Designing a nanobody against a Bacillota transcriptional regulator

The target is the C-terminal region of a transcriptional regulatory protein from Bacillota: MKSNLGIKIDYDSHSVYIDGISIDLTPKEFELLYYFVENEGKILSREQILNRVWGYEYLGSPRTVDTHIYRLRIKLGNKADYINAVWGLGYKFEIKK

The starting nanobody is: QVQLQESGGGLVQPGGSLRLSCAASGSVSSLDFMGWYRQAPGKQREPVAISFSESDTMYAEPVKGRFTISRDNAQNKVYLQMNSLKPEDTAVYYCWLYYYATGSDSWGQGTQVTVSS

Co-folded model of the target and the binder:
Amino acid sequence: MKSNLGIKIDYDSHSVYIDGISIDLTPKEFELLYYFVENEGKILSREQILNRVWGYEYLGSPRTVDTHIYRLRIKLGNKADYINAVWGLGYKFEIKK
Amino acid sequence: QVQLQESGGGLVQPGGSLRLSCAASGSVSSLDFMGWYRQAPGKQREPVAISFSESDTMYAEPVKGRFTISRDNAQNKVYLQMNSLKPEDTAVYYCWLYYYATGSDSWGQGTQVTVSS
């Protein structure tokens, strides 16, 4: 359960709260955060993220994964360090230990 | 890995301005991200502004309209112009570089910004 650690996701309303304050996420940023939270503690490759959030038929640059993750991190503010790059492997969501 | 060196921090009155500079000591790709994070006493480090490219930037909500990030790819430098400073901006400011090719990053040593209340 992650709501007691400063991030709350209301999946039915597509609402996200940081320390009780609503933040505005684009649909892609919301799906990205949701995918990470579903997979807390697991390393997700750029390919996995691209396929899950953009779809298998996406033909643009995979760099969009990196830019969107860091846009999301900016919006997470002091929770930005819950999503970190793992050198050579991808990204991991982990509640700050 | 490149070394990052910040400068431009200091003590300033509310409403004042500061300009932070960061120089990278080695090659930085145009695909890499450069930016600034900050950490206030007793708080977690947070992003302030990121330059994804020379023309693609994003700011944390508390600094929008007051801070401007700019980047000089030819000289491997990134700048943060901080205007209308508030006591809440008091923090250690860290230069940050994200290597797109490897998915790793580098951090500067930090420079103190103090806005007296």

The site centers on a target helix carrying Arg63, Asp66, Thr67, Tyr70, Arg71 and Ile74. Beside it lie the target's Arg46 and a stretch of strand and loop from Ala85 to Tyr91. Numbering runs sequentially along each chain, with no antibody scheme. All structures and changes in binding here come from computation, not experiment.

Each candidate alters the nanobody and is compared with the incumbent, the best design so far.

What does leucine do in place of Phe33, a CDR1 residue resting on the target's Asp66, Thr67 and Tyr70? Prediction: binding is severely impaired. No reliable complex emerges. Leucine is still hydrophobic, so the broad, flat ring may be what suits this stretch of helix.

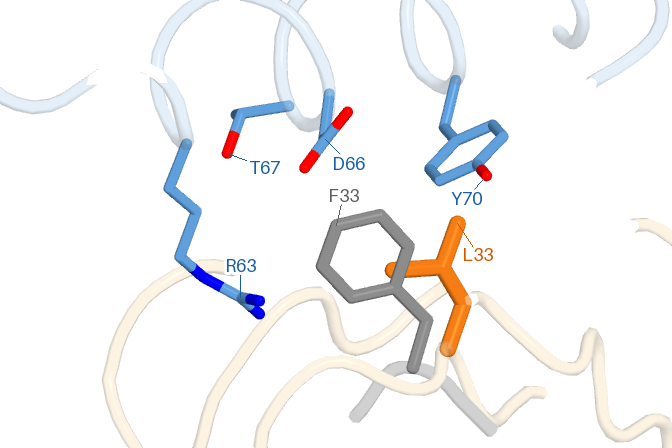
Leucine in place of Phe33 near Arg63, Asp66, Thr67 and Tyr70, with the old side chain gray, the new one orange and target residues blue. The close-ups each come from a single predicted structure, whose polar contacts are dashed; the text counts only contacts that most of the models share.

How about glutamate in place of Met58, which reaches from CDR2 across the target's Arg71, Ile74 and Lys75? Prediction: the candidate is far less likely to bind, by the model. Its placement is uncertain. Despite the positive charges nearby, methionine probably serves to cover Ile74 and the nonpolar stems of arginine and lysine.

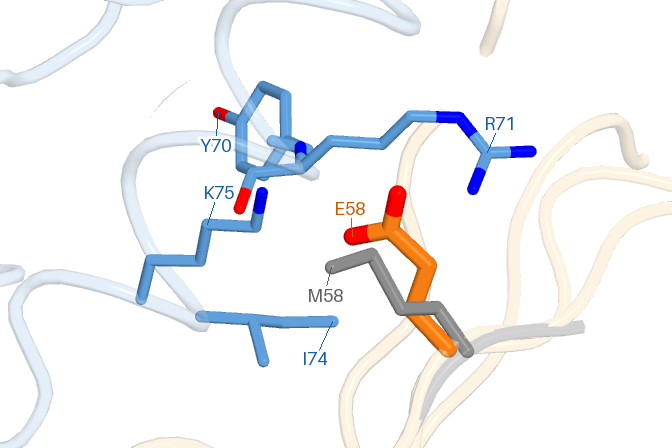
Glutamate in place of Met58, overlaid on the earlier pose, with target Arg71, Ile74 and Lys75.

What happens with serine in place of Asp56, the CDR2 residue that forms a salt bridge with the target's Arg71? Prediction: the complex is greatly destabilized. The model settles on no clear arrangement. Serine is short and uncharged, and losing the charge pair is the likely cost.

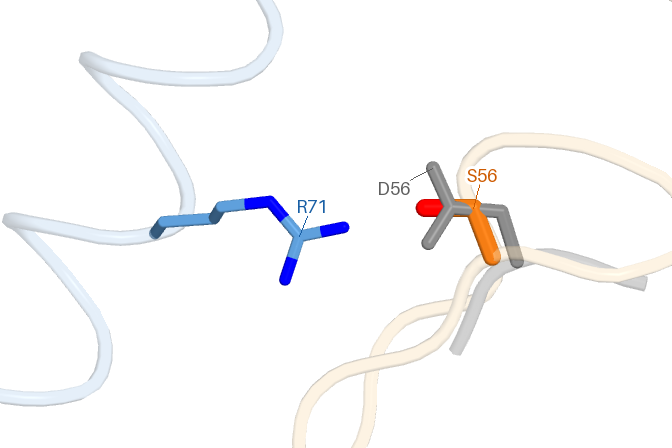
Serine in place of Asp56, overlaid on the earlier pose, with target Arg71.

What about serine in place of Leu31, together with proline in place of Gly103? Leu31 lies against the target's Arg63 and makes a backbone hydrogen bond to it, while Gly103, in CDR3, grazes the target's Arg46 and Ala85 to Trp87. Prediction: the pair improves binding and becomes the incumbent.

Ser31 keeps the hydrogen bond without the packing, and Pro103 extends the light contact to the target's Gly88, Gly90 and Tyr91. Proline may stiffen the loop, but neither substitution can be credited alone.

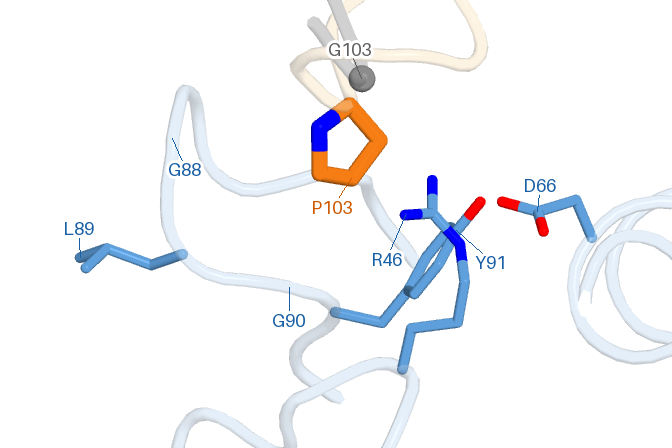
Proline in place of Gly103, with target Arg46, Gly88, Gly90 and Tyr91.

How do alanine in place of Ser104 and serine in place of Asp105 fare? Ser104 sits against the target's Trp87, and Asp105 brushes its Tyr70. Prediction: the combination is deleterious. Ala104 only skims Trp87, while Ser105 stays in faint contact with Tyr70. Looser packing could be responsible, as could the missing charge.

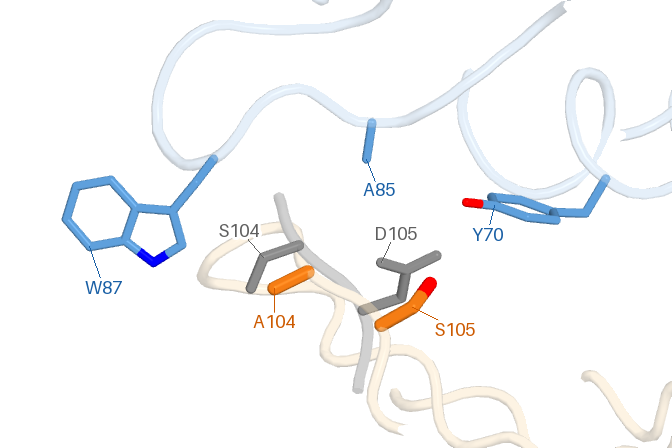
Alanine in place of Ser104 and serine in place of Asp105, with target Tyr70, Ala85 and Trp87.

What comes of tryptophan in place of Met34, a CDR1 residue with no lasting target contact? Prediction: the substitution is neutral, and the incumbent stays. Tryptophan makes no lasting contact either, probably because this position faces into the nanobody.

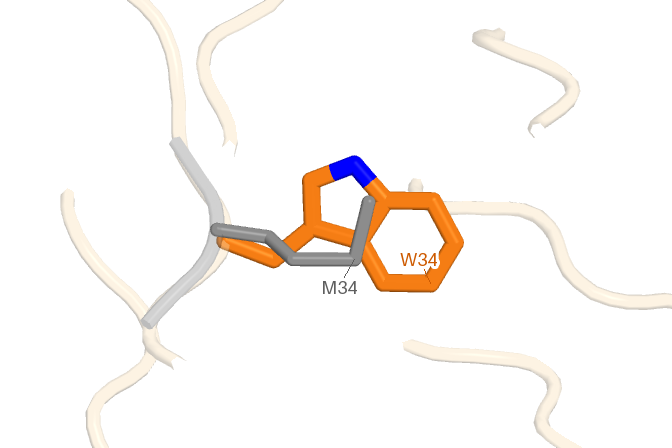
Tryptophan in place of Met34, with no target residue close enough to draw.

And serine in place of Ala101, which has no steady hold on the target from its spot in CDR3? Prediction: binding is essentially unchanged, so alanine remains. The added hydroxyl finds no consistent partner on the target.

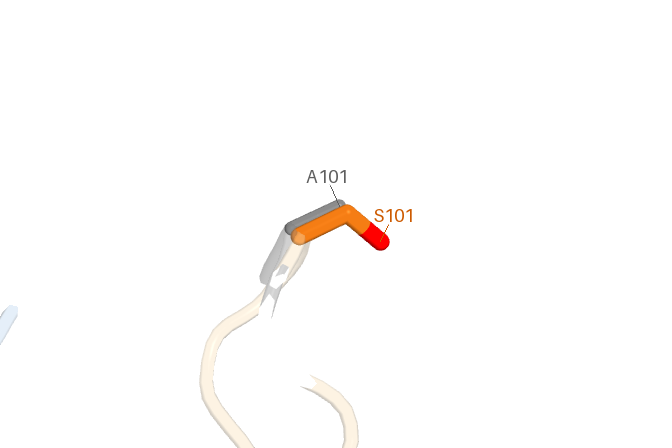
Serine in place of Ala101, with no target residue near enough to show.

What is the effect of tryptophan in place of Asp105, with its glancing contact on the target's Tyr70? Prediction: it destabilizes the complex.

Trp105 lies against the target's Ala85, Val86 and Trp87. The nanobody's Tyr98 also reaches Ala85, and its Pro103 gains a backbone bond to Gly88. However, Tyr98 loses its hydrogen bond to the target's Asp66, and the nanobody's Tyr100 loses those to Arg46 and Arg63. The bulky ring seems to buy its contacts by displacing the loop.

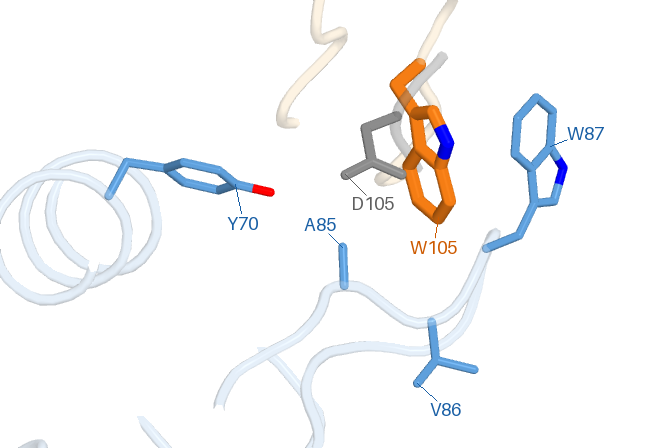
Tryptophan in place of Asp105, with target Tyr70, Ala85, Val86 and Trp87.

How does the interface respond to proline in place of Ile50, which presses on the target's Tyr70 and Ile74? Prediction: binding is strongly impaired. Pro50 keeps Ile74 but loses Tyr70, and the nanobody's Phe33 picks up the target's Arg63. Proline has less reach and no backbone NH, so it may both leave a gap and disturb its own strand.

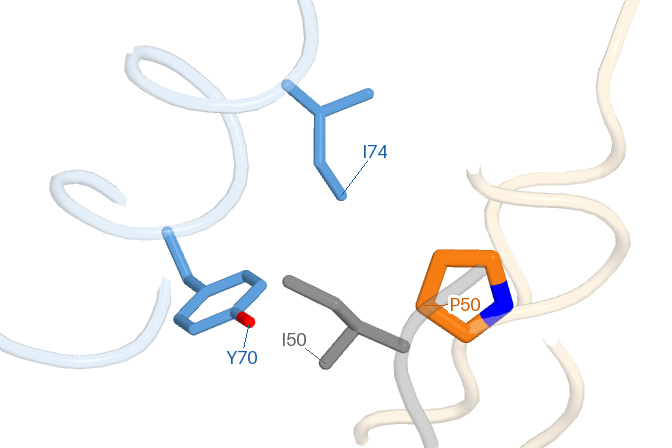
Proline in place of Ile50, with target Tyr70 and Ile74.

What follows from leucine in place of Tyr98, a CDR3 residue that hydrogen-bonds to the target's Asp66 and Tyr91 and leans on Tyr70? Prediction: this candidate is more likely to bind, by the model, and takes over as incumbent.

Leu98 gives up those bonds but packs against Asp66 and Tyr70. Backbone hydrogen bonds appear from the nanobody's Leu98 and Tyr99 to the target's Arg63, and from its Ala101 to Arg46. Elsewhere, Phe33 trades the target's Tyr70 for Arg63, Phe52 loses its bond to Arg63, and Tyr100 stops packing on Arg46. A smaller nonpolar side chain may let CDR3 settle more comfortably.

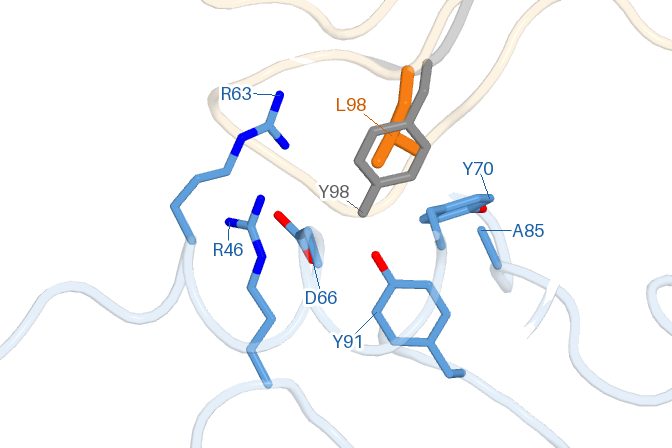
Leucine in place of Tyr98, with target Arg63, Asp66, Tyr70 and Tyr91.

What about glutamate in place of Phe33, plus methionine in place of Tyr99? Phe33 now covers the target's Arg63, Asp66 and Thr67, while Tyr99 touches Trp87 and bonds through its backbone to Arg63. Prediction: the pair is highly deleterious. The model cannot place the nanobody reliably. The earlier leucine result makes losing Phe33 a suspect, though Met99 may contribute.

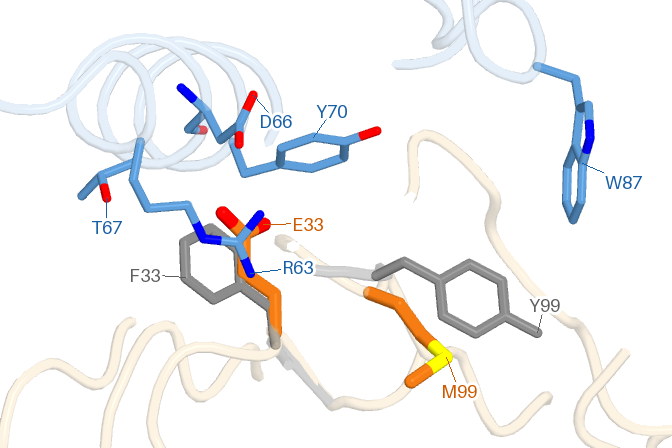
Glutamate in place of Phe33 and methionine in place of Tyr99, overlaid on the earlier pose, with target Arg63, Asp66, Thr67 and Trp87.

How do tyrosine in place of Phe52 and leucine in place of Thr102 compare with the incumbent? Phe52 nestles among the target's Thr67, Tyr70 and Arg71, and Thr102 lightly touches its Arg46 and Gly88. Prediction: binding is much less likely, by the model. No dependable pose results. The extra hydroxyl may crowd a snug site, but its effect cannot be separated from the leucine's.

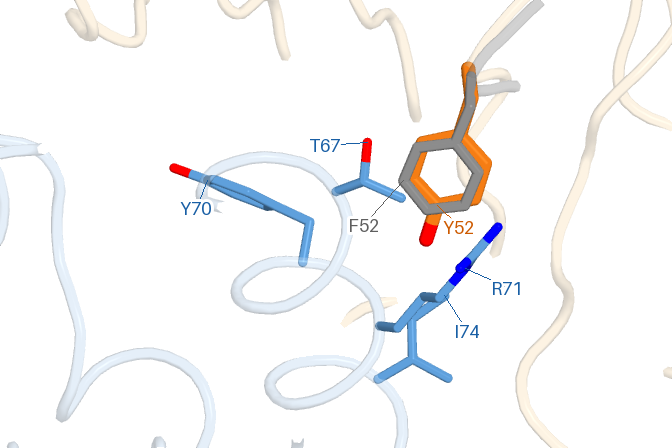
Tyrosine in place of Phe52, with target Thr67, Tyr70 and Arg71.

What does isoleucine do in place of Pro103? In the incumbent, the proline packs against the target's Arg46, Gly88, Gly90 and Tyr91, with a backbone bond to Gly88. Prediction: it stabilizes the complex, giving a new incumbent.

Ile103 keeps Arg46, Gly90 and Tyr91 and exchanges Gly88 for Ala85. The nanobody's Phe33, Phe52 and Tyr100 recover the contacts they lost when Leu98 arrived, while residues 98 and 99 release the target's Arg63 and Leu98 leaves Asp66. A branched nonpolar side chain plausibly fills this recess better.

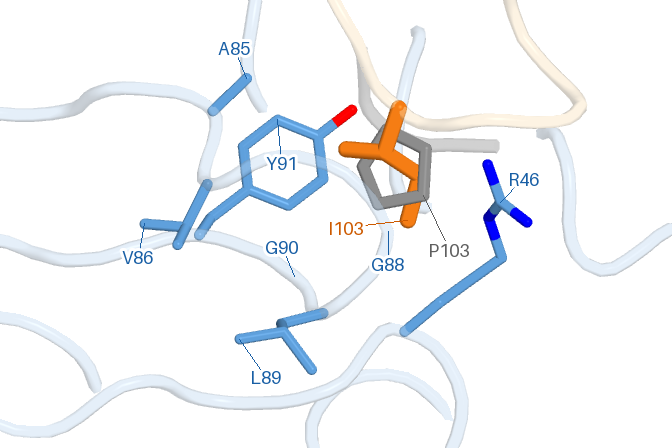
Isoleucine in place of Pro103, with target Arg46, Ala85, Gly90 and Tyr91.

And tyrosine in place of Ile103, which occupies the space by the target's Arg46, Ala85, Gly90 and Tyr91? Prediction: binding is impaired. Tyr103 hydrogen-bonds to Arg46 and reaches the target's Gly88 and Leu89, but leaves Ala85. The nanobody's Tyr100 also loses its bond to the target's Arg63 backbone. The ring may be too large to sit as isoleucine does.

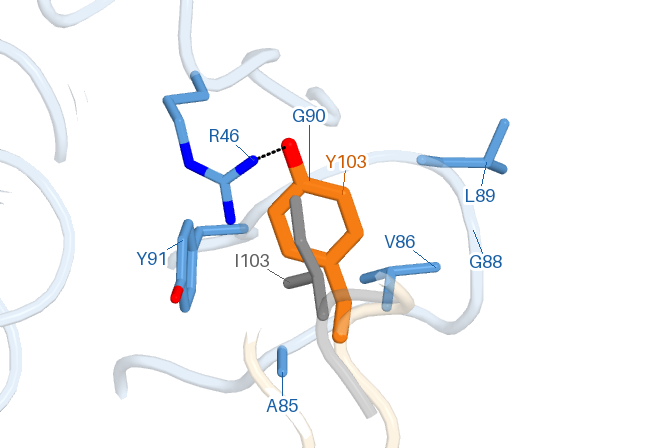
Tyrosine in place of Ile103, with target Arg46, Ala85, Gly88, Leu89 and Tyr91.

What happens with serine in place of Leu98, which rests on the target's Tyr70? Prediction: the complex is sharply destabilized.

Ser98 still touches Tyr70, and the nanobody's Asp105 gains a hydrogen bond to it. But its Phe52 and Tyr100 lose bonds to the target's Arg63, and Tyr100 comes off Asp66. Taken with the tyrosine result, this suggests that position 98 suits a medium-sized nonpolar side chain.

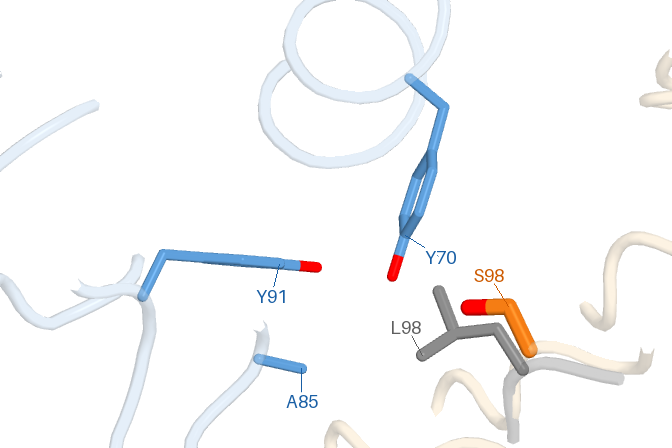
Serine in place of Leu98, with target Tyr70, Ala85 and Tyr91.

What about glutamine in place of both Tyr100 and Ile103? Tyr100 spans the target's Arg46, Arg63 and Asp66, hydrogen-bonding to both arginines, and Ile103 meets Arg46, Ala85, Gly90 and Tyr91. Prediction: the candidate is far less likely to bind, by the model. Its position on the target is unresolved. Flexible, polar glutamines probably cannot reproduce this packing, though the cost of each is unknown.

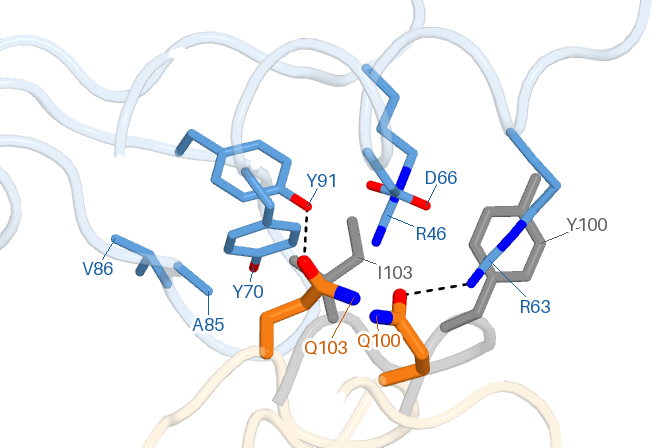
Glutamine in place of Tyr100 and Ile103, with target Arg46, Arg63, Asp66 and Tyr91.

How does lysine fare in place of Thr102, whose backbone bonds to that of the target's Gly88? Prediction: the effect is neutral, and threonine stays. Lys102 keeps the bond, and the nanobody's Ile103 adds one to Gly88. A contact made through the backbone presumably depends little on the side chain.

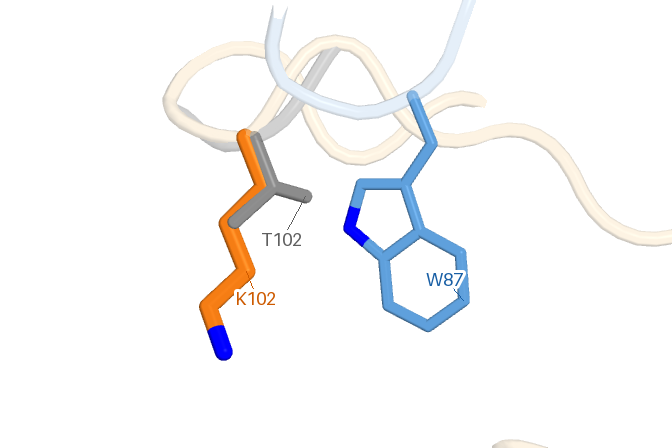
Lysine in place of Thr102, with target Trp87.

What comes of glutamate in place of Asp56, the salt-bridge partner of the target's Arg71? Prediction: binding is about as likely as before, and the incumbent holds. Glu56 forms the same bridge. Set beside the serine result, this suggests that charge matters more than exact length.

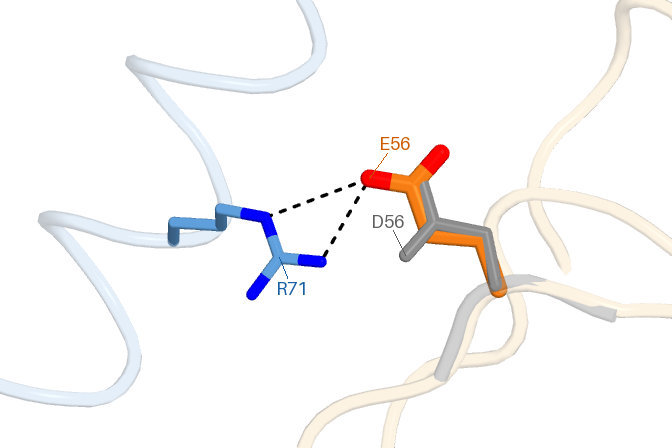
Glutamate in place of Asp56, with target Arg71.

What does aspartate do in place of Phe33, which lies across the target's Arg63, Asp66, Thr67 and Tyr70? Prediction: it is strongly deleterious. Asp33 forms a salt bridge with Arg63 and the nanobody's Ser53 gains a hydrogen bond there, while Phe52 loses one and the ring's packing disappears. As with leucine, the missing aromatic surface is the likely problem, perhaps worsened by repulsion from the target's Asp66.

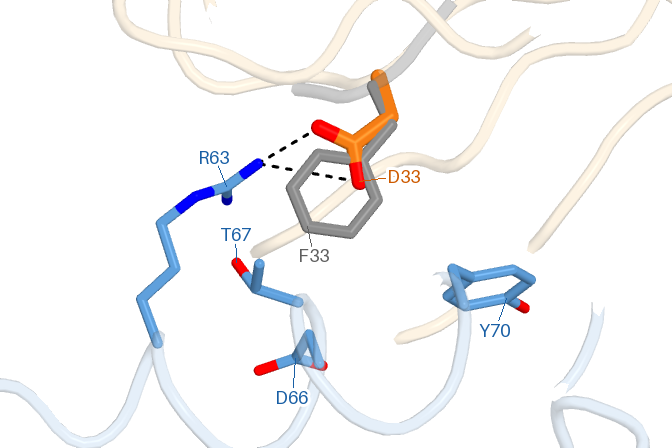
Aspartate in place of Phe33, with target Arg63, Asp66, Thr67 and Tyr70.

The best design overall carries Ser31, Leu98 and Ile103. It has a confidently modelled interface and is predicted to bind far better than the starting nanobody: QVQLQESGGGLVQPGGSLRLSCAASGSVSSSDFMGWYRQAPGKQREPVAISFSESDTMYAEPVKGRFTISRDNAQNKVYLQMNSLKPEDTAVYYCWLLYYATISDSWGQGTQVTVSS

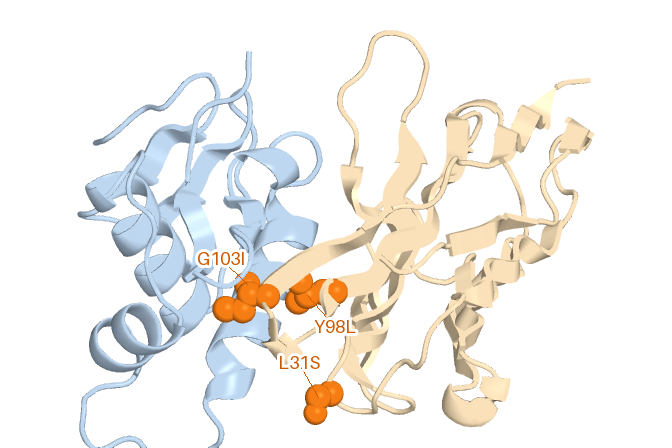
The final complex, with the target pale blue, the nanobody pale orange and side chains that differ from the start as orange spheres.

Against this target, the predictions favor nonpolar cover over the helix around Tyr70 and Ile74. On the nanobody, that means an aromatic ring at 33, isoleucine at 50, methionine at 58 and a medium-sized leucine at 98. They also favor aspartate or glutamate at 56 to meet the target's Arg71, and a branched hydrophobic residue at 103 between its Arg46 and Tyr91.

The nanobody's Phe52 and Tyr100 look worth keeping, although each is changed only as part of a pair. Its Tyr37, Arg45, Pro47 and Trp96 add untested contacts, while positions 34, 101 and 102 tolerate the single substitutions tried. The predictions argue against acids at 33 or 58, proline at 50, serine at 56 or 98, and large rings at 103 or 105. Here, a new polar contact does not appear to repay the loss of well-fitted packing.